Mutating a minibinder against the anti-sigma F factor antagonist

The target is the anti-sigma F factor antagonist from Clostridia, a protein that helps regulate sporulation. The sequence used here may represent a single domain of it.

Target sequence: MKIQVEKLKDTLFLRLKGEFDMLTADEFRSAVDDHFDGKRVKNLILDISKVSFIDSSGLGAILARYKKIKQLNGNMVIVGAKPQVKRVLELSGVVKIIEVYDDEKSALMGLL

The binder is a helical miniprotein of 92 residues, with this starting sequence: DEEETEEERRQRRLLYLIEAILAVIEFYIDLLEDDDEPGEDDPEDLDYVEELLEFVEELSEGLEDRREREEVERRLETLRERLREIRRRRRQ

A model of the two together, with the target as the first chain:
């Protein structure tokens, strides 16, 4: 799996491709920790539009980083969940915790 | 060339849903255990965690693999003990 990192102003974009598993969870944690400081970077957009599958390690990593970002008074949102991934996010209750948008443009508008 | 049967696919999806709910339960329990969290200990949050635990237990009954079912049950027992500790601390 690949992670594309982009910073634009106060927003960090992490764009994942492939399956989100234990290895990617570690890479995801590192990318957030290396780039998100709650000072210059205030928002994380996690784009999973090219993620076909998320296991429990991936979901746990997402939730753990969400907790850390909120403790830094930041924001984290999810973008582009495919239907089967979105269904799991809905049934598991993640959508009650983290805002989910259809695309990055909508997410940026929601963060304003 | 390996093709997953419909039942095997259903079992895999069921396990993935169970694991996703367990991750959400752990998230809430971690928040409730942190004494420094603002707005902590909302009675509705404790009730919601209980509902999620009950839901996982119900879903786990649908797992055909005994080892998977026993692992989920073990994790549920651990999470319930943590929740009981939270409830005990809250009474003080």
């Amino acid at each position: 799996m690949k992670i594309q990192v982009e910073k634009l102003k106060d927003t960090l974009f992490l764009r994942l491709k492939g399956e989100f598993d234990m290895l990617t969870a570690d890479e995801f944690r590192s990318a957030v920790d290396d780039h998100f400081d709650g000072k210059r970077v205030k928002n994380l957009i996690l784009d999973i539009s090219k993620v076909s599958f998320i296991d429990s390690s991936g979901l746990g990593a997402i939730l753990a980083r969400y907790k850390k970002i909120k403790q830094l008074n930041g924001n984290m949102v999810i973008v582009g969940a495919k239907p089967q991934v979105k269904r799991v996010l809905e049934l598991s209750g993640v959508v009650k915790i983290i805002e989910v948008y259809d695309d990055e443009k909508s997410a940026l508008m929601g963060l304003l | 060339d390996e093709e997953e049967t419909e039942e095997e696919r259903r079992q895999r999806r069921l396990l993935y849903l169970i694991e996703a709910i367990l991750a959400v339960i752990e998230f809430y329990i971690d928040l409730l255990e942190d004494d420094d969290e603002p707005g902590e200990d909302d009675p509705e949050d404790l009730d919601y965690v209980e509902e999620l635990l009950e839901f996982v237990e119900e879903l786990s009954e649908g797992l055909e693999d005994r080892r998977e079912r026993e692992e989920v049950e073990r994790r549920l027992e651990t999470l319930r003990e943590r929740l009981r500790e939270i409830r005990r601390r809250r009474r003080q």

The site is largely helical. One stretch of the target supplies Ser56, Leu59, Leu63, Tyr66 and Lys67, and another supplies Val88, Leu91, Ser92, Lys96 and Ile97, with Phe53 in a nearby loop. The binder faces this surface mainly with its first helix.

All structures here are computer models, and every effect on binding is predicted from them rather than measured. Each step makes one mutation in the binder and compares it with the baseline, the best design up to that point.

1. Q: True or false: relative to the starting design, Y16Q is predicted to favor binding. A: True. In the binder's first helix, Tyr16 packs against the target's Phe53, whereas Gln16 only brushes Phe53, Ile54, Gln84 and Val88. Giving up an aromatic contact might be expected to hurt, so the contacts alone do not explain the gain. A flexible polar side chain may simply be easier to accommodate beside this loop. Y16Q enters the baseline.

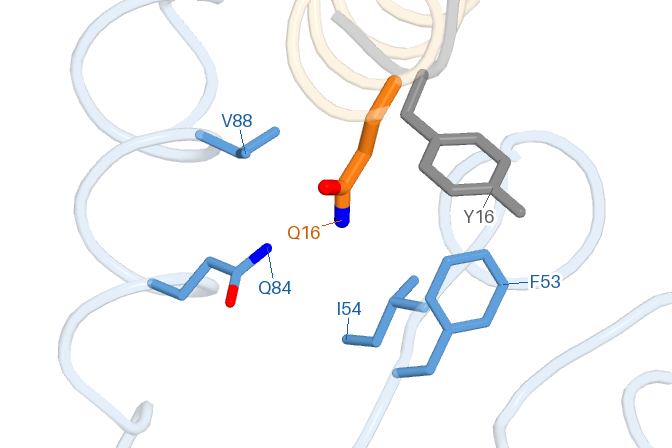
Y16Q beside target residues Phe53, Ile54, Gln84 and Val88, with the old side chain in gray, the new one in orange and the target's residues in blue. These views use one predicted model apiece and draw its polar contacts as dashes; the text goes by what most predictions agree on, which may be fewer bonds.

2. Q: How does F27R fare against the baseline? A: It is predicted to fare far worse. Phe27, also in the first helix, rests against the target's Leu63, Tyr66 and Ile97. With arginine there, the model cannot place the binder with confidence. A likely reason is that this greasy patch offers little to compensate a charged group for leaving water. Phe27 stays.

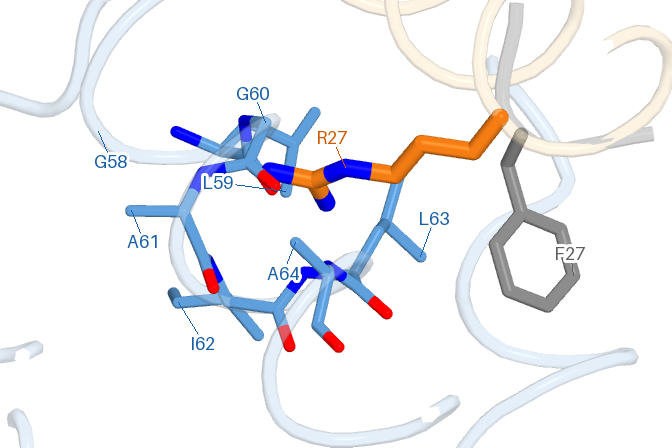
F27R laid onto the earlier design's pose, near target residues Leu59, Gly60, Ile62, Leu63 and Ala64.

3. Q: What does D34E do to complex formation? A: It is predicted to leave it essentially unaffected. Asp34, toward the end of the binder's first helix, forms a salt bridge with the target's Lys67, and Glu34 does the same. Lysine is flexible and can presumably meet a carboxylate at either length. The baseline keeps Asp34.

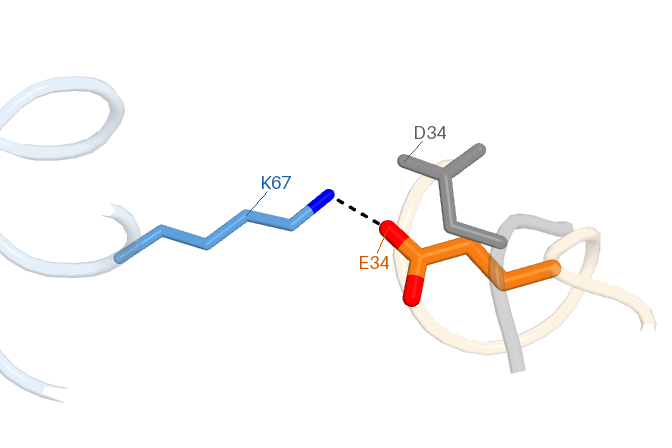
D34E with the target's Lys67.

4. Q: With F27W, would the modelled binder hold the target more firmly? A: No, much less firmly. Phenylalanine's packing on the target's Leu63, Tyr66 and Ile97 gives way to a complex with no reliable arrangement. Tryptophan is still aromatic, but its larger ring system may be hard to seat in this version of the binder. The mutation is dropped.

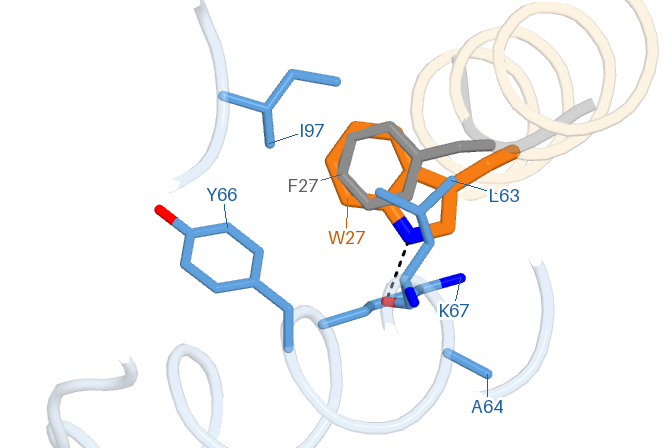
F27W among target residues Leu63, Ala64, Tyr66, Lys67 and Ile97.

5. Q: Any predicted binding penalty from I21T? A: None; it's a bonus. Position 21 of the binder's first helix packs against the target's Ser92 as either isoleucine or threonine. Threonine keeps the branched shape while being smaller and more polar, which may suit a serine neighbor better. No new hydrogen bond shows up, so that explanation is tentative. I21T joins Y16Q in the baseline.

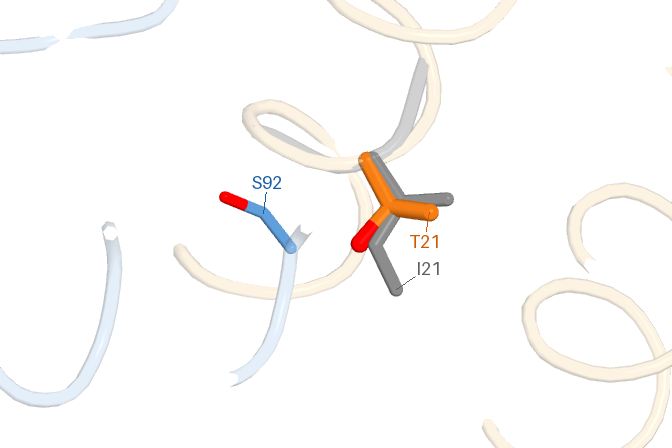
I21T next to the target's Ser92.

6. Q: True or false: relative to the baseline, Y28V is predicted to favor binding. A: False; it is predicted to disfavor binding strongly. The binder's Tyr28, next to Phe27, packs on the target's Ile97, which Val28 only grazes. Valine is hydrophobic but apparently too short to cover that residue, and its lower helix propensity may add to the cost. Tyr28 stays.

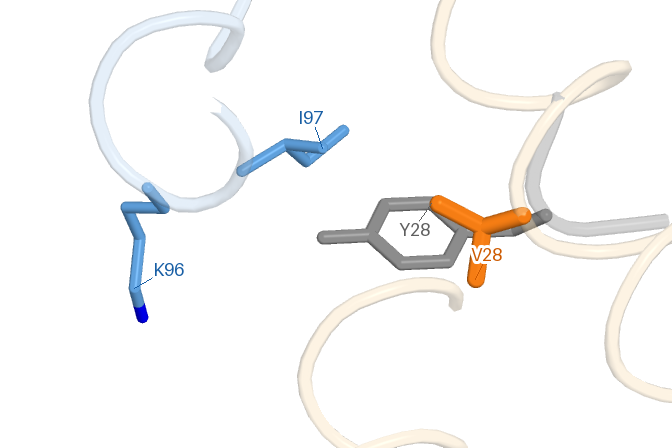
Y28V near the target's Lys96 and Ile97.

7. Q: How does the F27K variant compare with the baseline? A: It is predicted to fare far worse. The binder loses the ring that lies against the target's Leu63, Tyr66 and Ile97, and no trustworthy pose emerges. Like arginine, lysine brings a flexible chain and a positive charge to a mostly nonpolar surface, where the target's nearby Lys67 could also repel it. The baseline is unchanged.

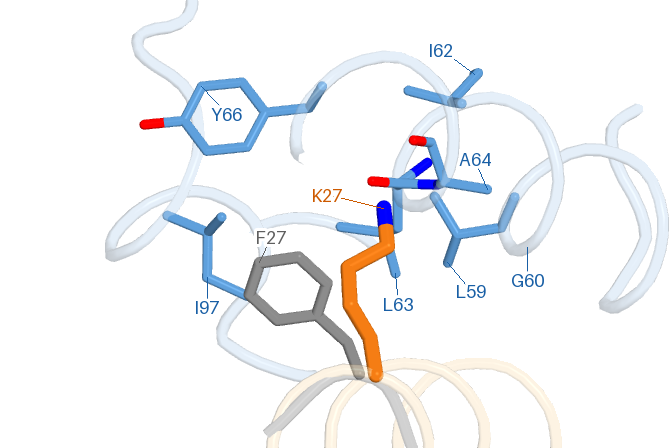
F27K laid onto the earlier design's pose, near target residues Leu59, Leu63, Tyr66 and Ile97.

8. Q: What is the outcome of F27M for complex formation? A: Complex formation is predicted to be strongly disfavored. Methionine replaces the binder's ring at the target's Leu63, Tyr66 and Ile97, and the docking again becomes uncertain. Because methionine is neutral and hydrophobic, charge cannot be the whole problem at this position. The broad, rigid face of phenylalanine probably matters too, and Phe27 is retained.

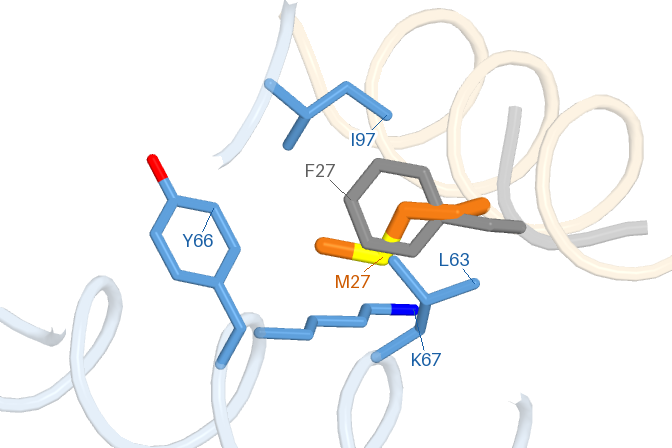
F27M with target residues Leu63, Tyr66, Lys67 and Ile97.

9. Q: Would D30E give the binder a firmer predicted hold? A: No, about as firm as before. Asp30, in the binder's first helix, makes only glancing contact with the target's Lys67, and the longer Glu30 does no more. The charge is conserved and no salt bridge is gained, which fits a position on the fringe of the interface. Asp30 stays.

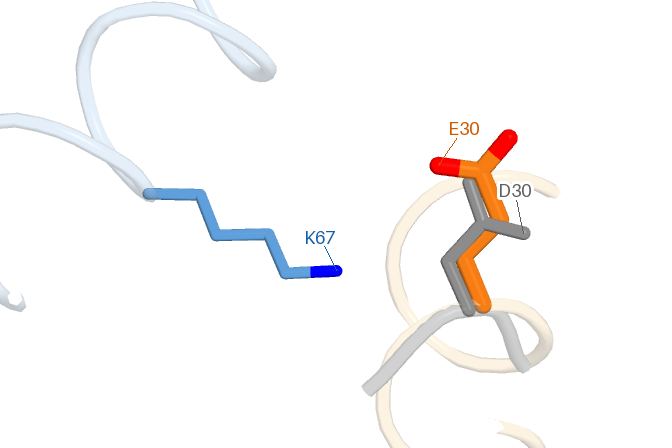
D30E near the target's Lys67.

10. Q: Does A20R carry a predicted binding penalty? A: Yes, a large one. Ala20, in the binder's first helix, lightly touches the target's Leu59, Val88 and Ser92. With Arg20 the model finds no convincing placement for the binder. Alanine's sparse contacts may suggest spare room, but the surroundings are mostly hydrophobic and probably a poor home for a long, charged side chain. The mutation is not kept.

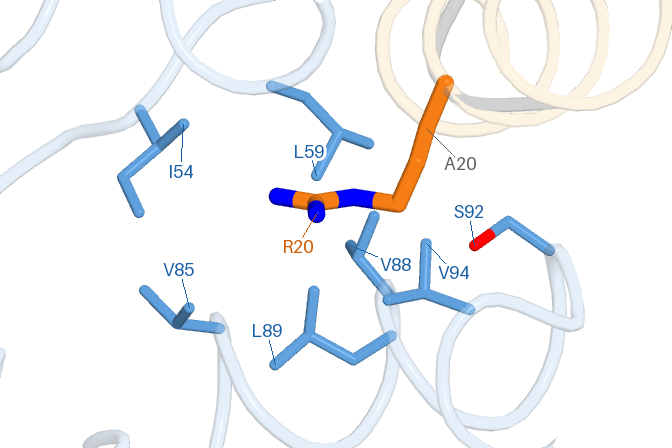
A20R laid onto the earlier design's pose, among target residues Ile54, Leu59, Val88, Leu89 and Ser92.

11. Q: True or false: relative to the baseline, A23V is predicted to favor binding. A: True. In the current baseline, Ala23 of the binder's first helix just skims the target's Ser56 and Leu63. Val23 packs against Ser56 and Leu59. Its extra methyl groups seem to fill a small gap between the helices, turning loose contact into close packing without adding a charge. The baseline now carries Y16Q, I21T and A23V.

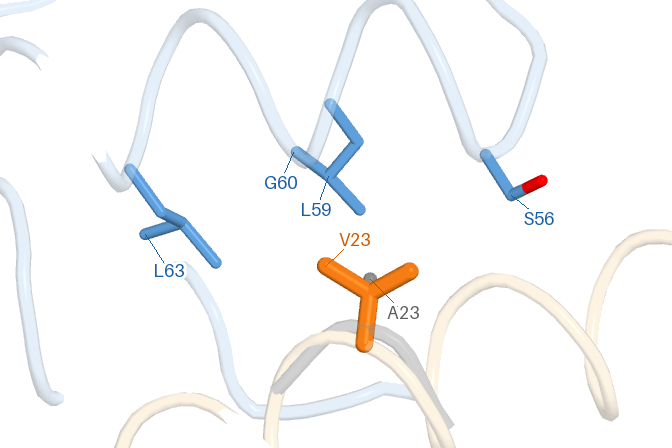
A23V with target residues Ser56, Leu59, Gly60 and Leu63.

12. Q: Briefly, how does F27L fare against this baseline? A: It is predicted to fare far worse. Where the binder's Phe27 packs on the target's Leu63, Tyr66 and Ile97, Leu27 leaves the complex without a well-defined pose. Leucine is hydrophobic and well suited to helices, but it is shorter and not flat. As with methionine, the result suggests that this patch needs more than a greasy side chain. Phe27 stays.

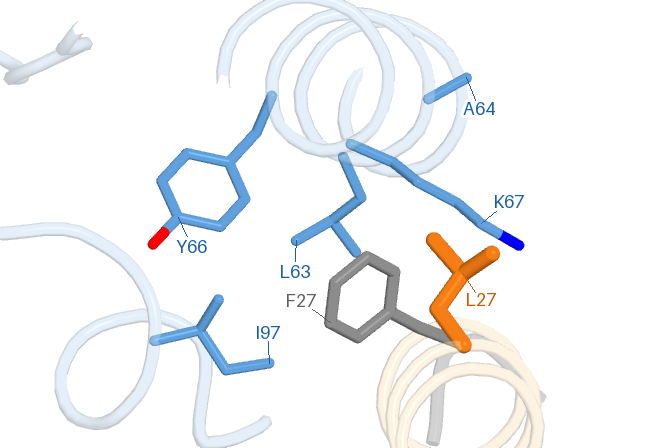
F27L with target residues Leu63, Ala64, Tyr66, Lys67 and Ile97.

13. Q: What effect does L31H have on complex formation? A: It is predicted to have little or none. Leu31, a helical turn beyond the binder's Phe27, packs against the target's Lys67, while His31 makes no lasting contact with the target. That packing therefore seems to contribute little, perhaps because a flexible surface lysine offers little to bury. With nothing gained, Leu31 remains.

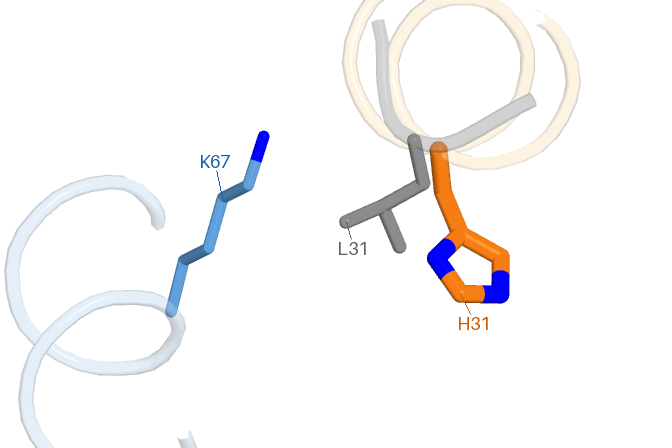
L31H beside the target's Lys67.

14. Q: Would F27W, made on the present baseline, give a firmer modelled hold? A: No, about as firm as before. Trp27 reproduces phenylalanine's packing on the target's Leu63, Tyr66 and Ile97 and adds a hydrogen bond to the backbone of Leu63, without a net benefit. The same mutation is heavily penalized in step 4, before I21T and A23V enter the binder. Either or both may help seat the larger ring, or the prediction may simply be unstable for this residue. Tryptophan is thus tolerated in one setting, and the baseline keeps Phe27.

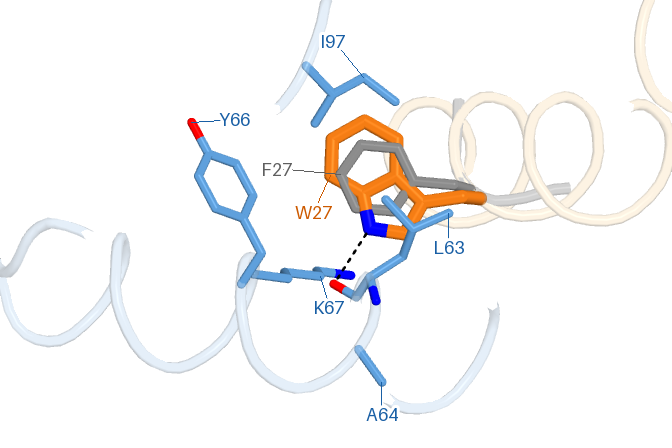
F27W with target residues Leu63, Ala64, Tyr66, Lys67 and Ile97.

15. Q: Is binding expected to pay a penalty for E57Q? A: No, and it gets no bonus either. Position 57 lies in the binder's second helix, and neither glutamate nor glutamine makes sustained contact with the target. Removing a negative charge at this distance from the interface appears to matter little. Glu57 stays.

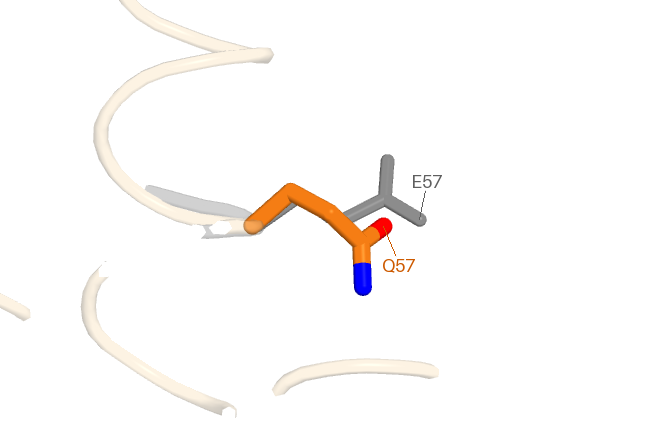
E57Q, with no target residue close enough to be drawn.

16. Q: True or false: relative to the baseline, A20M is predicted to favor binding. A: False; predicted binding is about unchanged. Ala20 lightly touches the target's Leu59, Val88 and Ser92, whereas Met20 packs on Ile54, Asp55, Leu59 and Val88. Elsewhere, the binder's Gln16 gains a hydrogen bond to the backbone of the target's Ile54, and the binder's Phe55 packs on the target's Leu91. Why these additions bring no gain is unclear; the cost of ordering a flexible side chain may offset them. Since methionine is accommodated, arginine's trouble in step 10 probably owes more to charge than to length, although the baselines differ. Ala20 is kept.

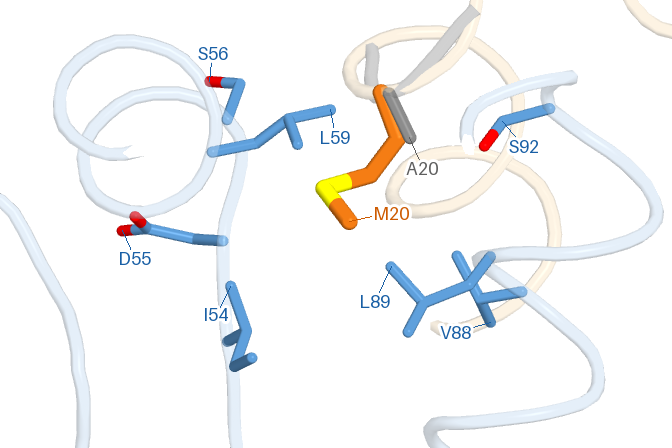
A20M among target residues Ile54, Asp55, Leu59, Val88 and Ser92.

17. Q: How does F27M fare now that the baseline includes A23V? A: It is predicted to fare far worse. As in step 8, removing the ring that packs on the target's Leu63, Tyr66 and Ile97 leaves the binder's placement in doubt. The background that accepts tryptophan does not rescue methionine, which supports the inference that an aromatic shape is needed. Phe27 stays.

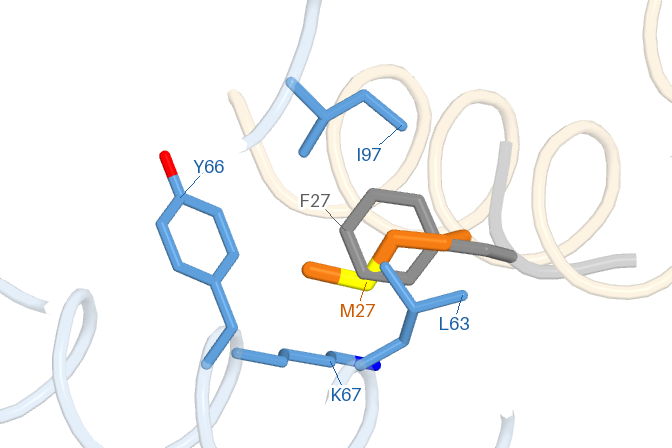
F27M beside target residues Leu63, Tyr66, Lys67 and Ile97.

18. Q: What does D34E do to complex formation on the present baseline? A: It is predicted to make no real difference. The binder's Glu34 pairs with the target's Lys67 in a salt bridge just as Asp34 does. This agrees with step 3 and suggests that the two acids are interchangeable here. Asp34 remains.

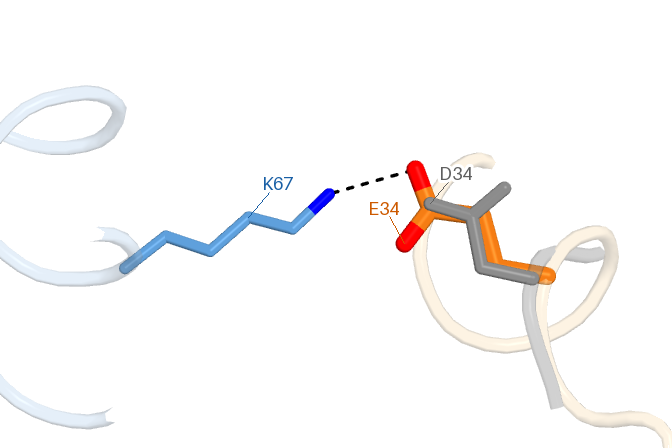
D34E with the target's Lys67.

The best design overall is the one from step 11, carrying Y16Q, I21T and A23V. It is predicted to bind far better than the starting design, and its interface is modelled with confidence.

Final sequence: DEEETEEERRQRRLLQLIEATLVVIEFYIDLLEDDDEPGEDDPEDLDYVEELLEFVEELSEGLEDRREREEVERRLETLRERLREIRRRRRQ

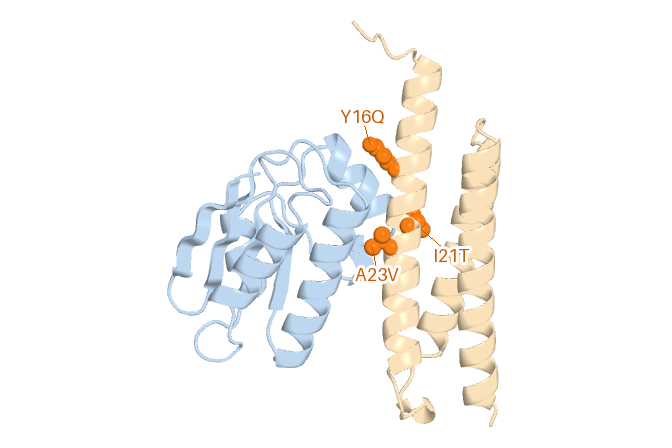
The whole final complex, with the target in pale blue, the binder in pale orange and the side chains that differ from the start as orange spheres.

For this target, the predictions favor a helix that presents aromatic side chains at binder positions 27 and 28. Phe27 covers the target's Leu63, Tyr66 and Ile97, with tryptophan matching it in only one background, and Tyr28 supplies the reach to pack on Ile97. Compact side chains suit the neighboring turns: valine at 23 against the target's Ser56 and Leu59, threonine at 21 against Ser92, and alanine or methionine at 20. Beside the target's Phe53 loop, glutamine is preferred to tyrosine at 16.

Other binder residues complete the modelled interface but are untested: Leu17 on the target's Leu91 and Ser92, Val24 on Ser92, Gly93 and Val94, and Tyr48 on Lys96. Either acid at binder position 34 keeps the salt bridge to the target's Lys67, and the substitutions tried at 30, 31 and 57 make little difference. The predictions argue against arginine at 20, a charged or aliphatic replacement for the ring at 27, and shortening Tyr28 to valine.